The target is an antitoxin SocA-like Panacea domain-containing protein from Microvirga.

Target sequence: MAYPPIAVANTLIARHAASGGITHKRIQTLCYLLYGWSIPILGKPLLTEAPEVWSEGPIFGRLFARLSSYGDAPITEPVQVKGCPAVPDEDTITHELIEWVDERHAGLPEASLSLLAHGPNSPWRRVAEEHHFLLSDPIEIPQAVIAHHFTAQARQVSLIQ

Starting binder sequence: RRLERRRRARNILREAKSIFAESSDESDEEALELISSLLRFAFEDFIENGGTLREYIEIFEEV

A model of the two together, with the target as the first chain:
């Protein structure tokens, strides 16, 4: 099953509420990583919207609109959205995948996490370079570019690179 | 049975990784579609036969 980014964001917020919350920037990066890792793990994206090429990295535009008012402050309570509640408790697969991505990156400082999202050879950077970093219009990162990138990373034990 | 679903997952994941190793890049649409289909089947088969996502990811990372 696939979910709007805000539903996944609210699951992340709930996971971090007791430990001081989670910032908008970290939510965006983890949602991007969930979009990417879900393709080789589930065979399809977990999120119903594609990430876009923004100057700060890959960003889900509608999620940005909902979370931008928090600035850099940690978010400690889920954001109420009519018709789009959090991921249901009964979808244990989705909750486990969110947990796995969150825990896999828990020890990384924000700069290191950001580098995963828009560093050299990232899907973001490939598209941004094609547009000469002229990012005034929304540009979606093609799913195929993301799929190839994360499928390549999924072969870490077997790859010689 | 648990051992059998794990063995099936390893075999399918190994095949998907082999096809990926032979592909050139994201423009090889036939290879990417085959890989995606194998990955989706492997995951769905594993879950439908009583596996957990955590078990599946462990196999995924080992292969």
């Amino acid at each position: 099953m696939a979910y709007p980014p805000i539903a996944v964001a609210n699951t992340l917020i709930a996971r971090h509420a007791a430990s001081g919350g989670i910032t908008h920037k970290r939510i965006q990066t983890l949602c991007y990583l969930l979009y990417g890792w879900s393709i080789p793990i589930l065979g399809k994206p977990l999120l119903t919207e594609a990430p876009e090429v923004w100057s700060e990295g890959p960003i889900f535009g509608r999620l940005f609109a909902r979370l931008s008012s928090y600035g850099d402050a940690p978010i400690t309570e889920p954001v109420q959205v009519k018709g789009c509640p959090a991921v249901p408790d009964e979808d244990t697969i989705t909750h486990e995948l969110i947990e796995w991505v969150d825990e896999r990156h828990a020890g990384l400082p924000e700069a290191s996490l950001s580098l995963l999202a828009h560093g050299p050879n990232s899907p973001w950077r490939r598209v941004a370079e094609e547009h000469h970093f002229l990012l005034s219009d929304p540009i979606e990162i093609p799913q195929a570019v993301i799929a190839h990138h994360f499928t390549a990373q999924a072969r870490q034990v077997s790859l010689i690179q | 049975r648990r051992l059998e679903r794990r063995r099936r997952a390893r075999n399918i994941l190994r095949e998907a990784k082999s096809i990926f190793a032979e592909s050139s890049d994201e423009s090889d649409e036939e290879a990417l579609e085959l890989i995606s289909s194998l990955l989706r089947f492997a995951f769905e088969d594993f879950i439908e036969n009583g596996g957990t996502l955590r078990e599946y990811i462990e196999i995924f990372e080992e292969v």

All structures and binding outcomes here are predictions from a modeled interface, not measurements.

## Design 1: Leu39 and Phe60

With arginine in place of Leu39 and tyrosine in place of Phe60, the binder's computed binding goes down sharply. Originally, both residues rest against target Pro40, and Phe60 also meets target Ile41 and Ala154. The variant cannot be placed reliably, perhaps because a charge and a hydroxyl suit this nonpolar patch poorly. The starting binder remains the parent sequence, the one that receives the next edits.

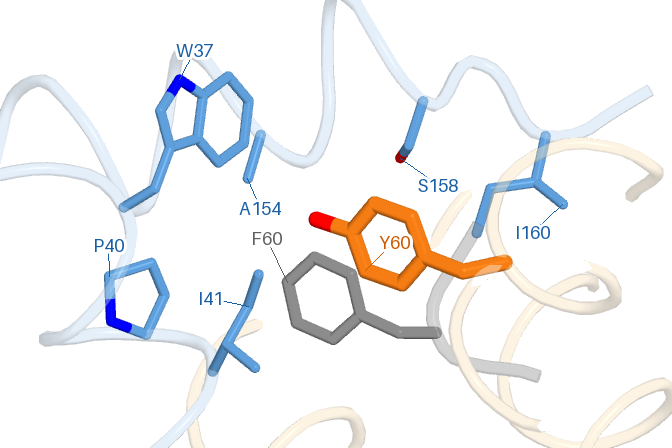
Tyrosine (new, orange) in place of Phe60 (old, gray), with target residues including Trp37, Pro40, Ile41 and Ala154 in blue. Each close-up shows one of several predicted models, with close polar atoms joined by dashes; a bond that most other predictions lack is treated as absent in the text.

## Design 2: Glu30 and Leu32

Alanine in place of both Glu30 and Leu32, in the binder's second helix, is predicted to be advantageous. Glu30 has no stable partner, Leu32 only grazes target His148, and neither alanine makes a lasting contact. Binder Arg40 even loses its packing against target Gly43, so the contacts do not explain the gain. Both edits enter the parent sequence.

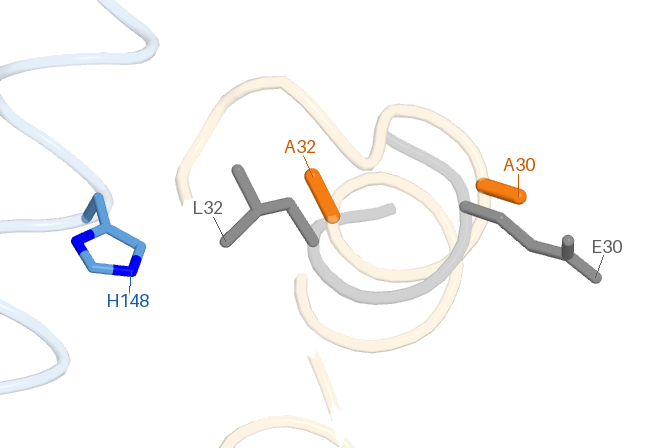
Alanine in place of Glu30 and Leu32, with target His148.

## Design 3: Phe43 and Leu53

Methionine in place of Phe43 and arginine in place of Leu53 are expected to give a much weaker binder. In the parent sequence, Phe43 covers target Leu42 and Ile93, while Leu53, on the third helix, lies against target Ile93, Glu96 and Leu97. No dependable binding mode emerges afterward. Burying arginine in this largely hydrophobic cluster is a plausible cause, though neither edit is isolated.

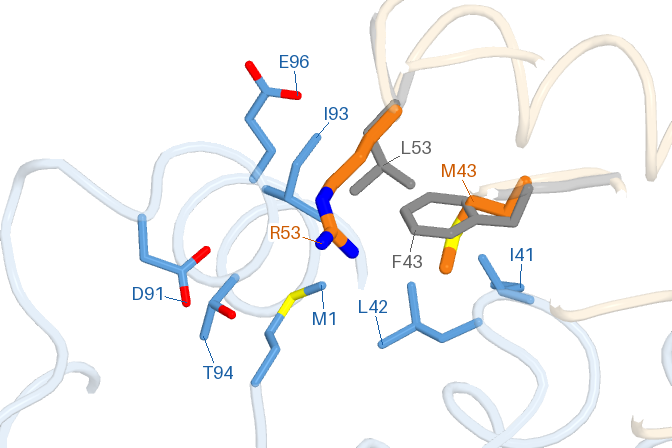
Methionine in place of Phe43 and arginine in place of Leu53, overlaid on the earlier pose near target Leu42, Ile93 and Glu96.

## Design 4: Phe43

Predicted affinity is lower with lysine in place of Phe43. Lysine still reaches target Leu42 but gives up the ring's contact with target Ile93. Its methylene groups can supply some packing, but the charged tip is probably costly beside these nonpolar residues.

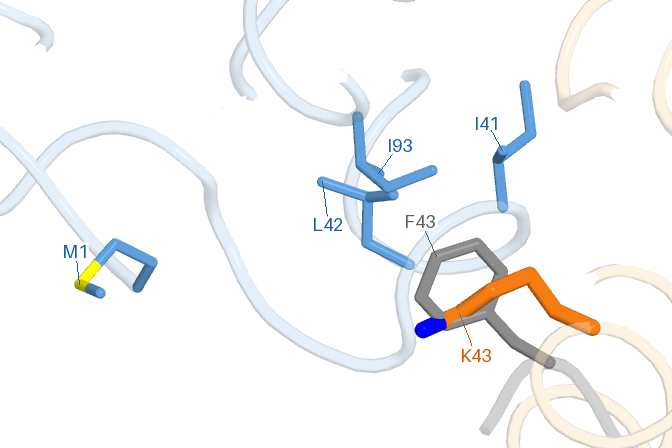
Lysine in place of Phe43, with target Met1, Ile41, Leu42 and Ile93.

## Design 5: Ala21

Tyrosine in place of Ala21, in the first helix, is predicted to be tolerated, with essentially no change. Alanine only brushes target Arg155, whereas tyrosine settles against it. There seems to be room for a ring here, but the added contact brings no computed benefit, and Ala21 stays.

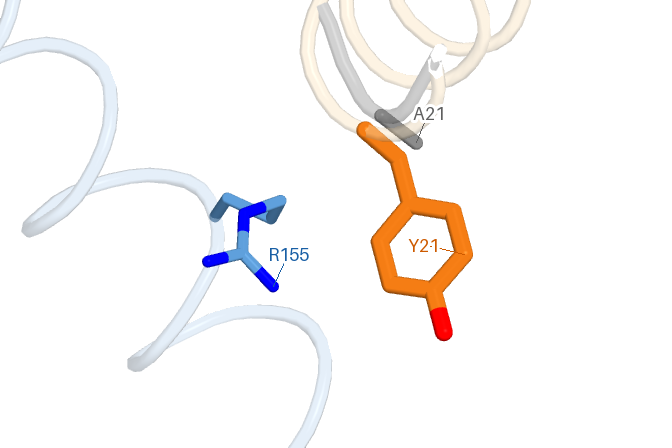
Tyrosine in place of Ala21, beside target Arg155.

## Design 6: Leu39 and Ile57

The design with valine in place of Leu39 and glutamate in place of Ile57 is far inferior by the score. Leu39 normally touches target Pro40, and Ile57 sits against target Ile41 and Trp100, but the variant's placement is too uncertain to assign contacts. Stripping water from a carboxylate to bury it there would be expensive, and the shorter valine may also contribute.

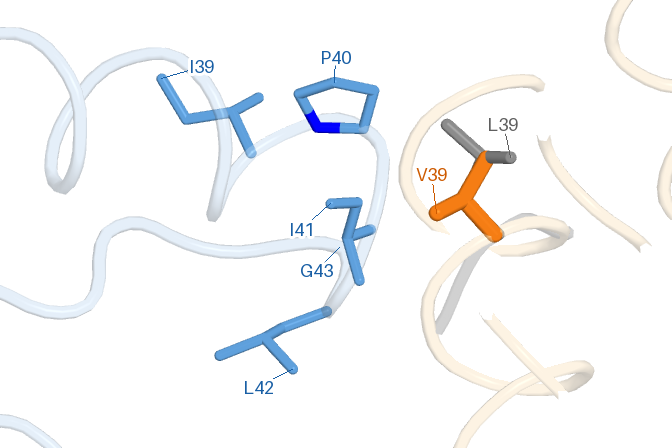
Valine in place of Leu39, superimposed on the earlier pose near target Ile39, Pro40 and Ile41.

## Design 7: Ser36 and Glu61

With leucine in place of both Ser36 and Glu61, computed binding goes up sharply. Ser36 hydrogen bonds to the backbone of target Gly43, whereas Leu36 packs against target Ile39 and Ala147. Glu61 forms a salt bridge with target Arg104 and touches target Val157, whereas Leu61 meets target Trp37 and Ala154. Other contacts shift too, with binder Lys17 moving from target Arg155 to Thr151.

Burying hydrophobic surface appears to outweigh the polar interactions given up, although the credit cannot be divided between the leucines. Both join the parent sequence.

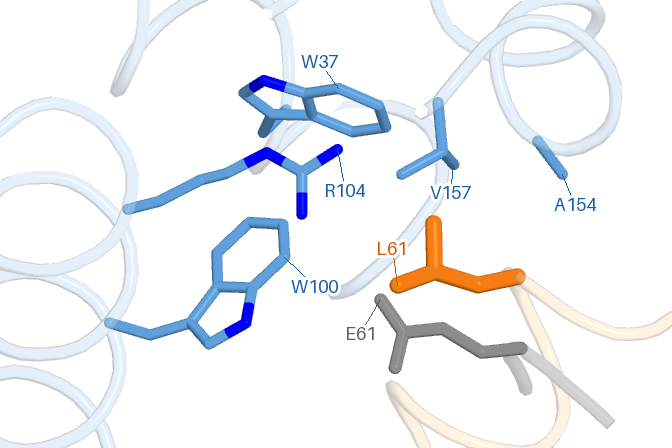
Leucine in place of Glu61, with target Trp37, Arg104, Ala154 and Val157.

## Design 8: Glu29 and Ala32

Aspartate in place of Glu29 and glycine in place of Ala32 are predicted to be damaging. In the current parent sequence, both residues touch target Ala144, and Glu29 hydrogen bonds to its backbone. Neither replacement holds a contact, and binder Leu36 loses its packing as well. Aspartate may be too short for that bond, and glycine may loosen the second helix.

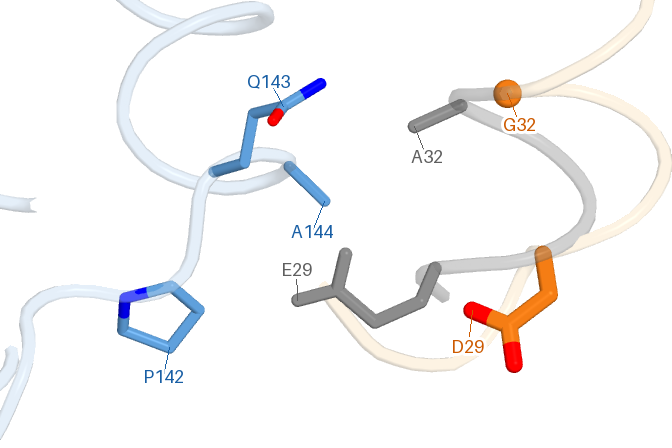
Aspartate in place of Glu29 and glycine in place of Ala32, with target Pro142, Gln143 and Ala144.

## Design 9: Lys17 and Leu61

Arginine in place of Lys17, together with valine in place of Leu61, makes predicted affinity much lower. Lys17 leans on target Thr151, but arginine only skims target Thr151, Ala154 and Arg155. Valine loses leucine's contact with target Trp37 and hardly reaches target Ala154. Looser packing at either site could account for the drop.

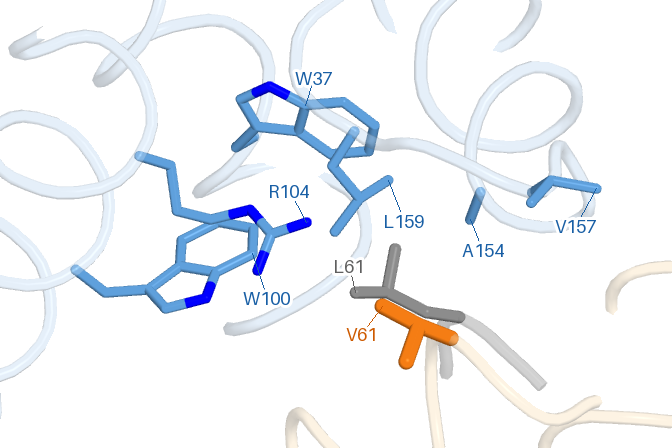
Valine in place of Leu61, with target Trp37, Trp100, Ala154 and Val157.

## Design 10: Val63

Tyrosine in place of Val63, the binder's C-terminal residue, is inferior by the score. Valine makes glancing contact with target Arg155, and tyrosine does the same with target Ala154 and Arg155. These marginal contacts leave the loss unexplained.

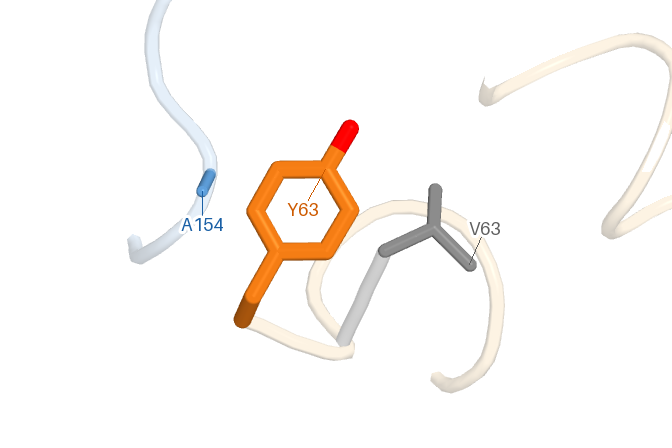
Tyrosine in place of Val63 near target Ala154, with the old binder overlaid on the new pose.

## Design 11: Glu29 and Phe43

Computed binding goes down with methionine in place of Glu29 and leucine in place of Phe43. Leucine keeps the contact with target Leu42, but methionine loses both the hydrogen bond and the packing at target Ala144. Binder Ala32 also comes away from that residue. The resemblance to Design 8 suggests that Glu29 is useful, although it is never edited alone.

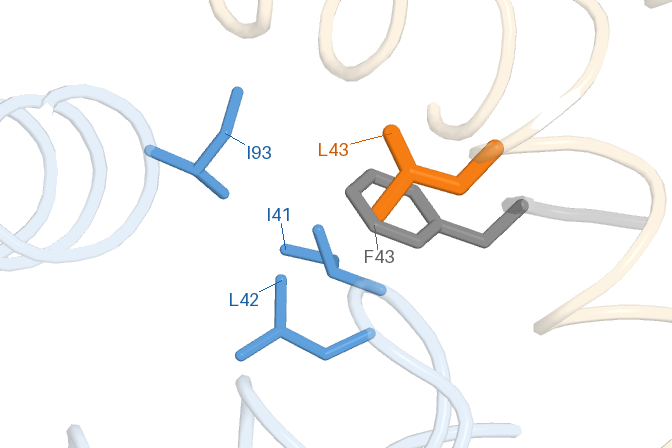
Leucine in place of Phe43, with target Ile41, Leu42 and Ile93.

## Design 12: Glu26 and Leu53

Aspartate in place of Glu26 and glutamate in place of Leu53 are predicted to be severely damaging. Glu26, in a binder loop, forms a salt bridge with target Arg126 and a hydrogen bond with target His148, while Leu53 covers target Ile93, Glu96 and Leu97. The edited binder finds no convincing orientation. Aspartate may fall short of its partners, and Glu53 would bring negative charge into a hydrophobic patch beside an acidic residue.

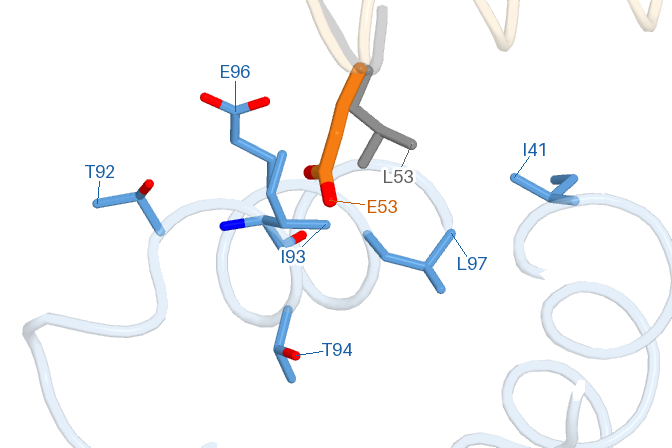
Glutamate in place of Leu53, overlaid on the earlier pose near target Ile93, Glu96 and Leu97.

## Design 13: Lys17

Predicted affinity is higher with phenylalanine in place of Lys17. The ring keeps the contact with target Thr151 and adds target Arg155. An aromatic face can lie against arginine without the repulsion that lysine would meet, which may explain the gain. Nearby, binder Phe20 trades target Ala147 for Ala152, and binder Glu26 picks up target Ala144 and Val145 while losing its hydrogen bond to target His148. Phe17 becomes part of the parent sequence.

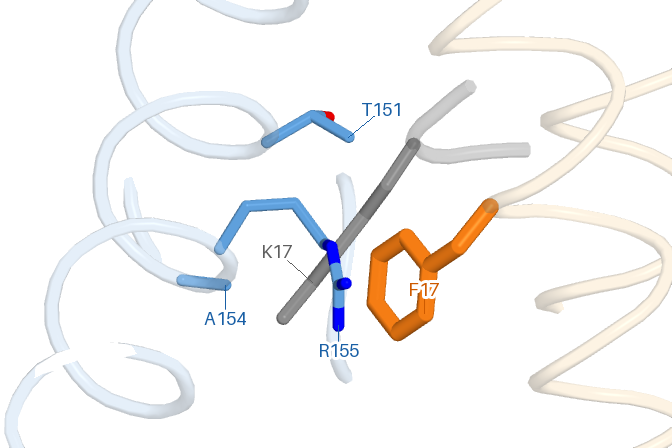
Phenylalanine in place of Lys17, with target Thr151, Ala154 and Arg155.

## Design 14: Phe60

Leucine in place of Phe60 leaves computed binding about level. It retains target Pro40 and Ile41 but no longer reaches target Ala154, and backbone hydrogen bonds rearrange at the binder's C-terminus. A smaller hydrophobic side chain seems sufficient, but without a gain the parent sequence keeps Phe60.

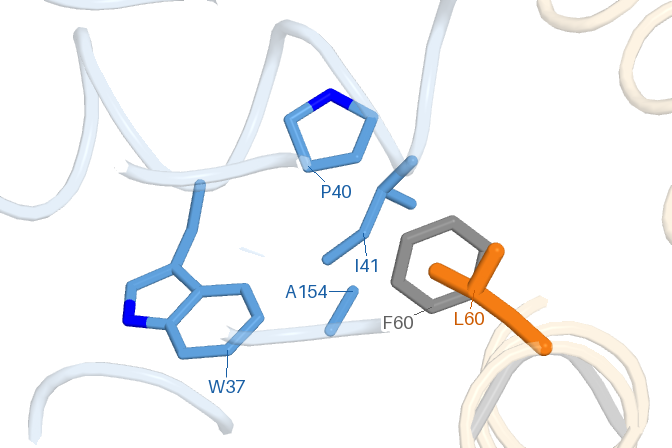
Leucine in place of Phe60, with target Trp37, Pro40, Ile41 and Ala154.

## Design 15: Asp25 and Phe43

Glutamate in place of Asp25 and isoleucine in place of Phe43 are predicted to be tolerated, with no clear change, and are not kept. The loop edit removes a faint contact with target His148. Isoleucine holds target Leu42 but lets go of target Met1 and Ile93. Since losing Ile93 is acceptable here, lysine's penalty in Design 4 more likely reflects its charge.

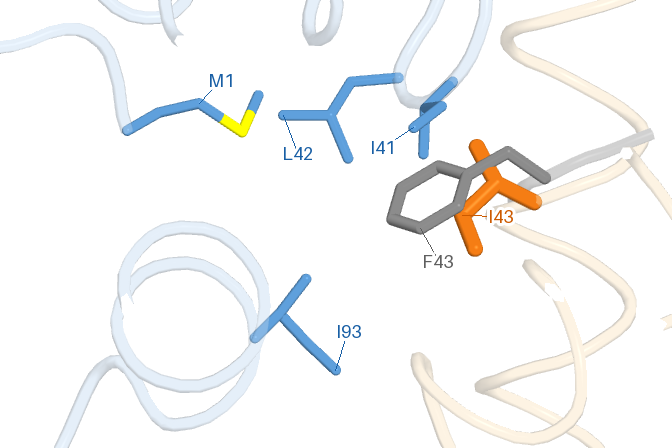
Isoleucine in place of Phe43, with target Met1, Ile41, Leu42 and Ile93.

## Design 16: Leu53 and Ile57

The design with alanine in place of Leu53 and leucine in place of Ile57 is expected to be a far weaker binder. Alanine still touches target Ile93 and Glu96, but the contact with target Leu97 and the backbone hydrogen bond to Glu96 disappear. Leu57 keeps target Ile41 and Trp100. A gap left by alanine is a likely cause, though leucine's different branching could also matter.

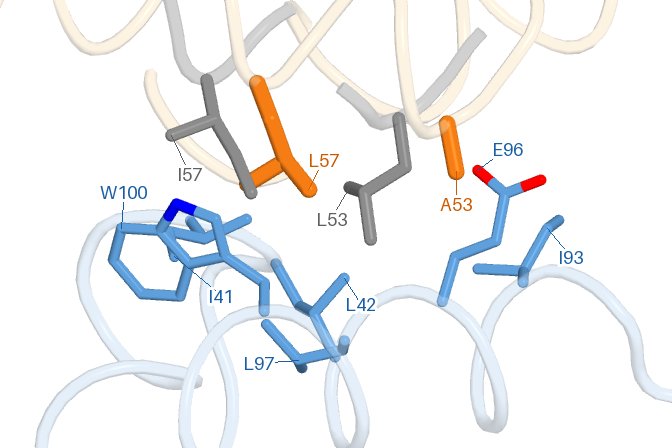
Alanine in place of Leu53 and leucine in place of Ile57, with target Ile41, Ile93, Leu97 and Trp100.

## Design 17: Glu26 and Ile57

With glutamine in place of Glu26 and glycine in place of Ile57, computed binding goes down steeply. Glutamine reduces the salt bridge with target Arg126 to a hydrogen bond and loses target Ala144 and Val145. Glycine gives up target Ile41 and Trp100, and binder Leu53 and Arg54 shed contacts too. Both the missing charge and a less well anchored third helix may contribute.

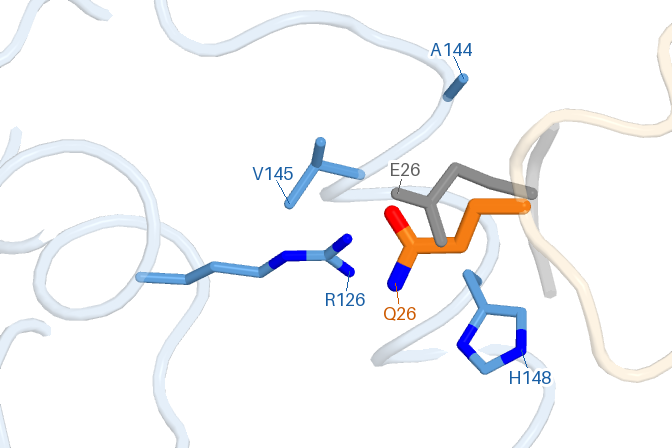
Glutamine in place of Glu26, with target Arg126, Ala144, Val145 and His148.

## Design 18: Phe20 and Val63

Methionine in place of Phe20 plus histidine in place of Val63 is far inferior by the score. Methionine touches the same target residues as the ring, His148, Thr151 and Ala152, though perhaps less snugly. His63 lacks valine's backbone hydrogen bond to target Arg155, and binder Glu26 slips off target Ala144 and Val145. Either edit could be responsible.

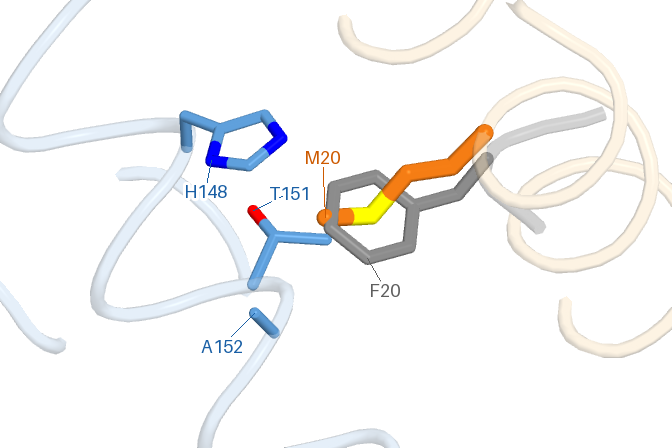
Methionine in place of Phe20, with target His148, Thr151 and Ala152.

## Design 19: Glu26

Tryptophan in place of Glu26 is expected to give a weaker binder. The indole lies against target Ala147 and His148, but the salt bridge to target Arg126 and the packing against target Ala144 and Val145 are gone. This single edit suggests that charge pairing serves the loop better than aromatic bulk.

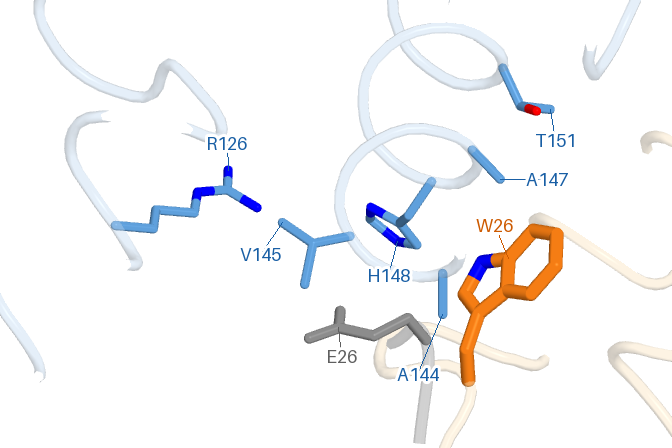
Tryptophan in place of Glu26, with target Arg126, Ala144, Ala147 and His148.

## What the predictions favor

Design 13 is the best overall, with much higher predicted affinity than the starting binder. It carries Phe17, Ala30, Ala32, Leu36 and Leu61.

Final binder sequence: RRLERRRRARNILREAFSIFAESSDESDEAAAELILSLLRFAFEDFIENGGTLREYIEIFLEV

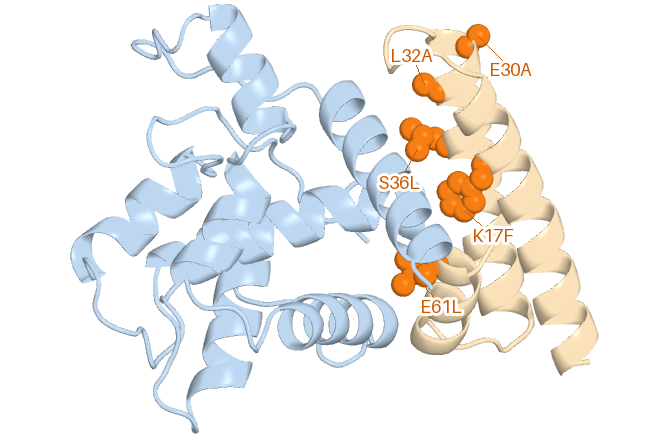
The final complex, with the target pale blue, the binder pale orange and side chains that differ from the start as orange spheres.

The predictions favor a broad hydrophobic face. Binder Leu39, Phe43, Leu53, Ile57 and Phe60 cover the target around Pro40, Ile41, Leu42, Ile93, Leu97 and Trp100, and the binder's Leu36 and Leu61, introduced together, extend that face. There is some freedom in shape, since position 60 accepts leucine and position 43 accepts isoleucine in a paired edit.

Along the target helix bearing His148, Thr151 and Arg155, the favored binder has phenylalanine at positions 17 and 20, with the clearer evidence for 17. It also keeps glutamate at 26 to pair with target Arg126, and probably at 29.

The predictions argue against charge at binder position 43 and an aromatic ring at 63. On the less direct evidence of paired edits, they also disfavor charge at 39, 53 or 57 and smaller side chains at 53, 57 or 61.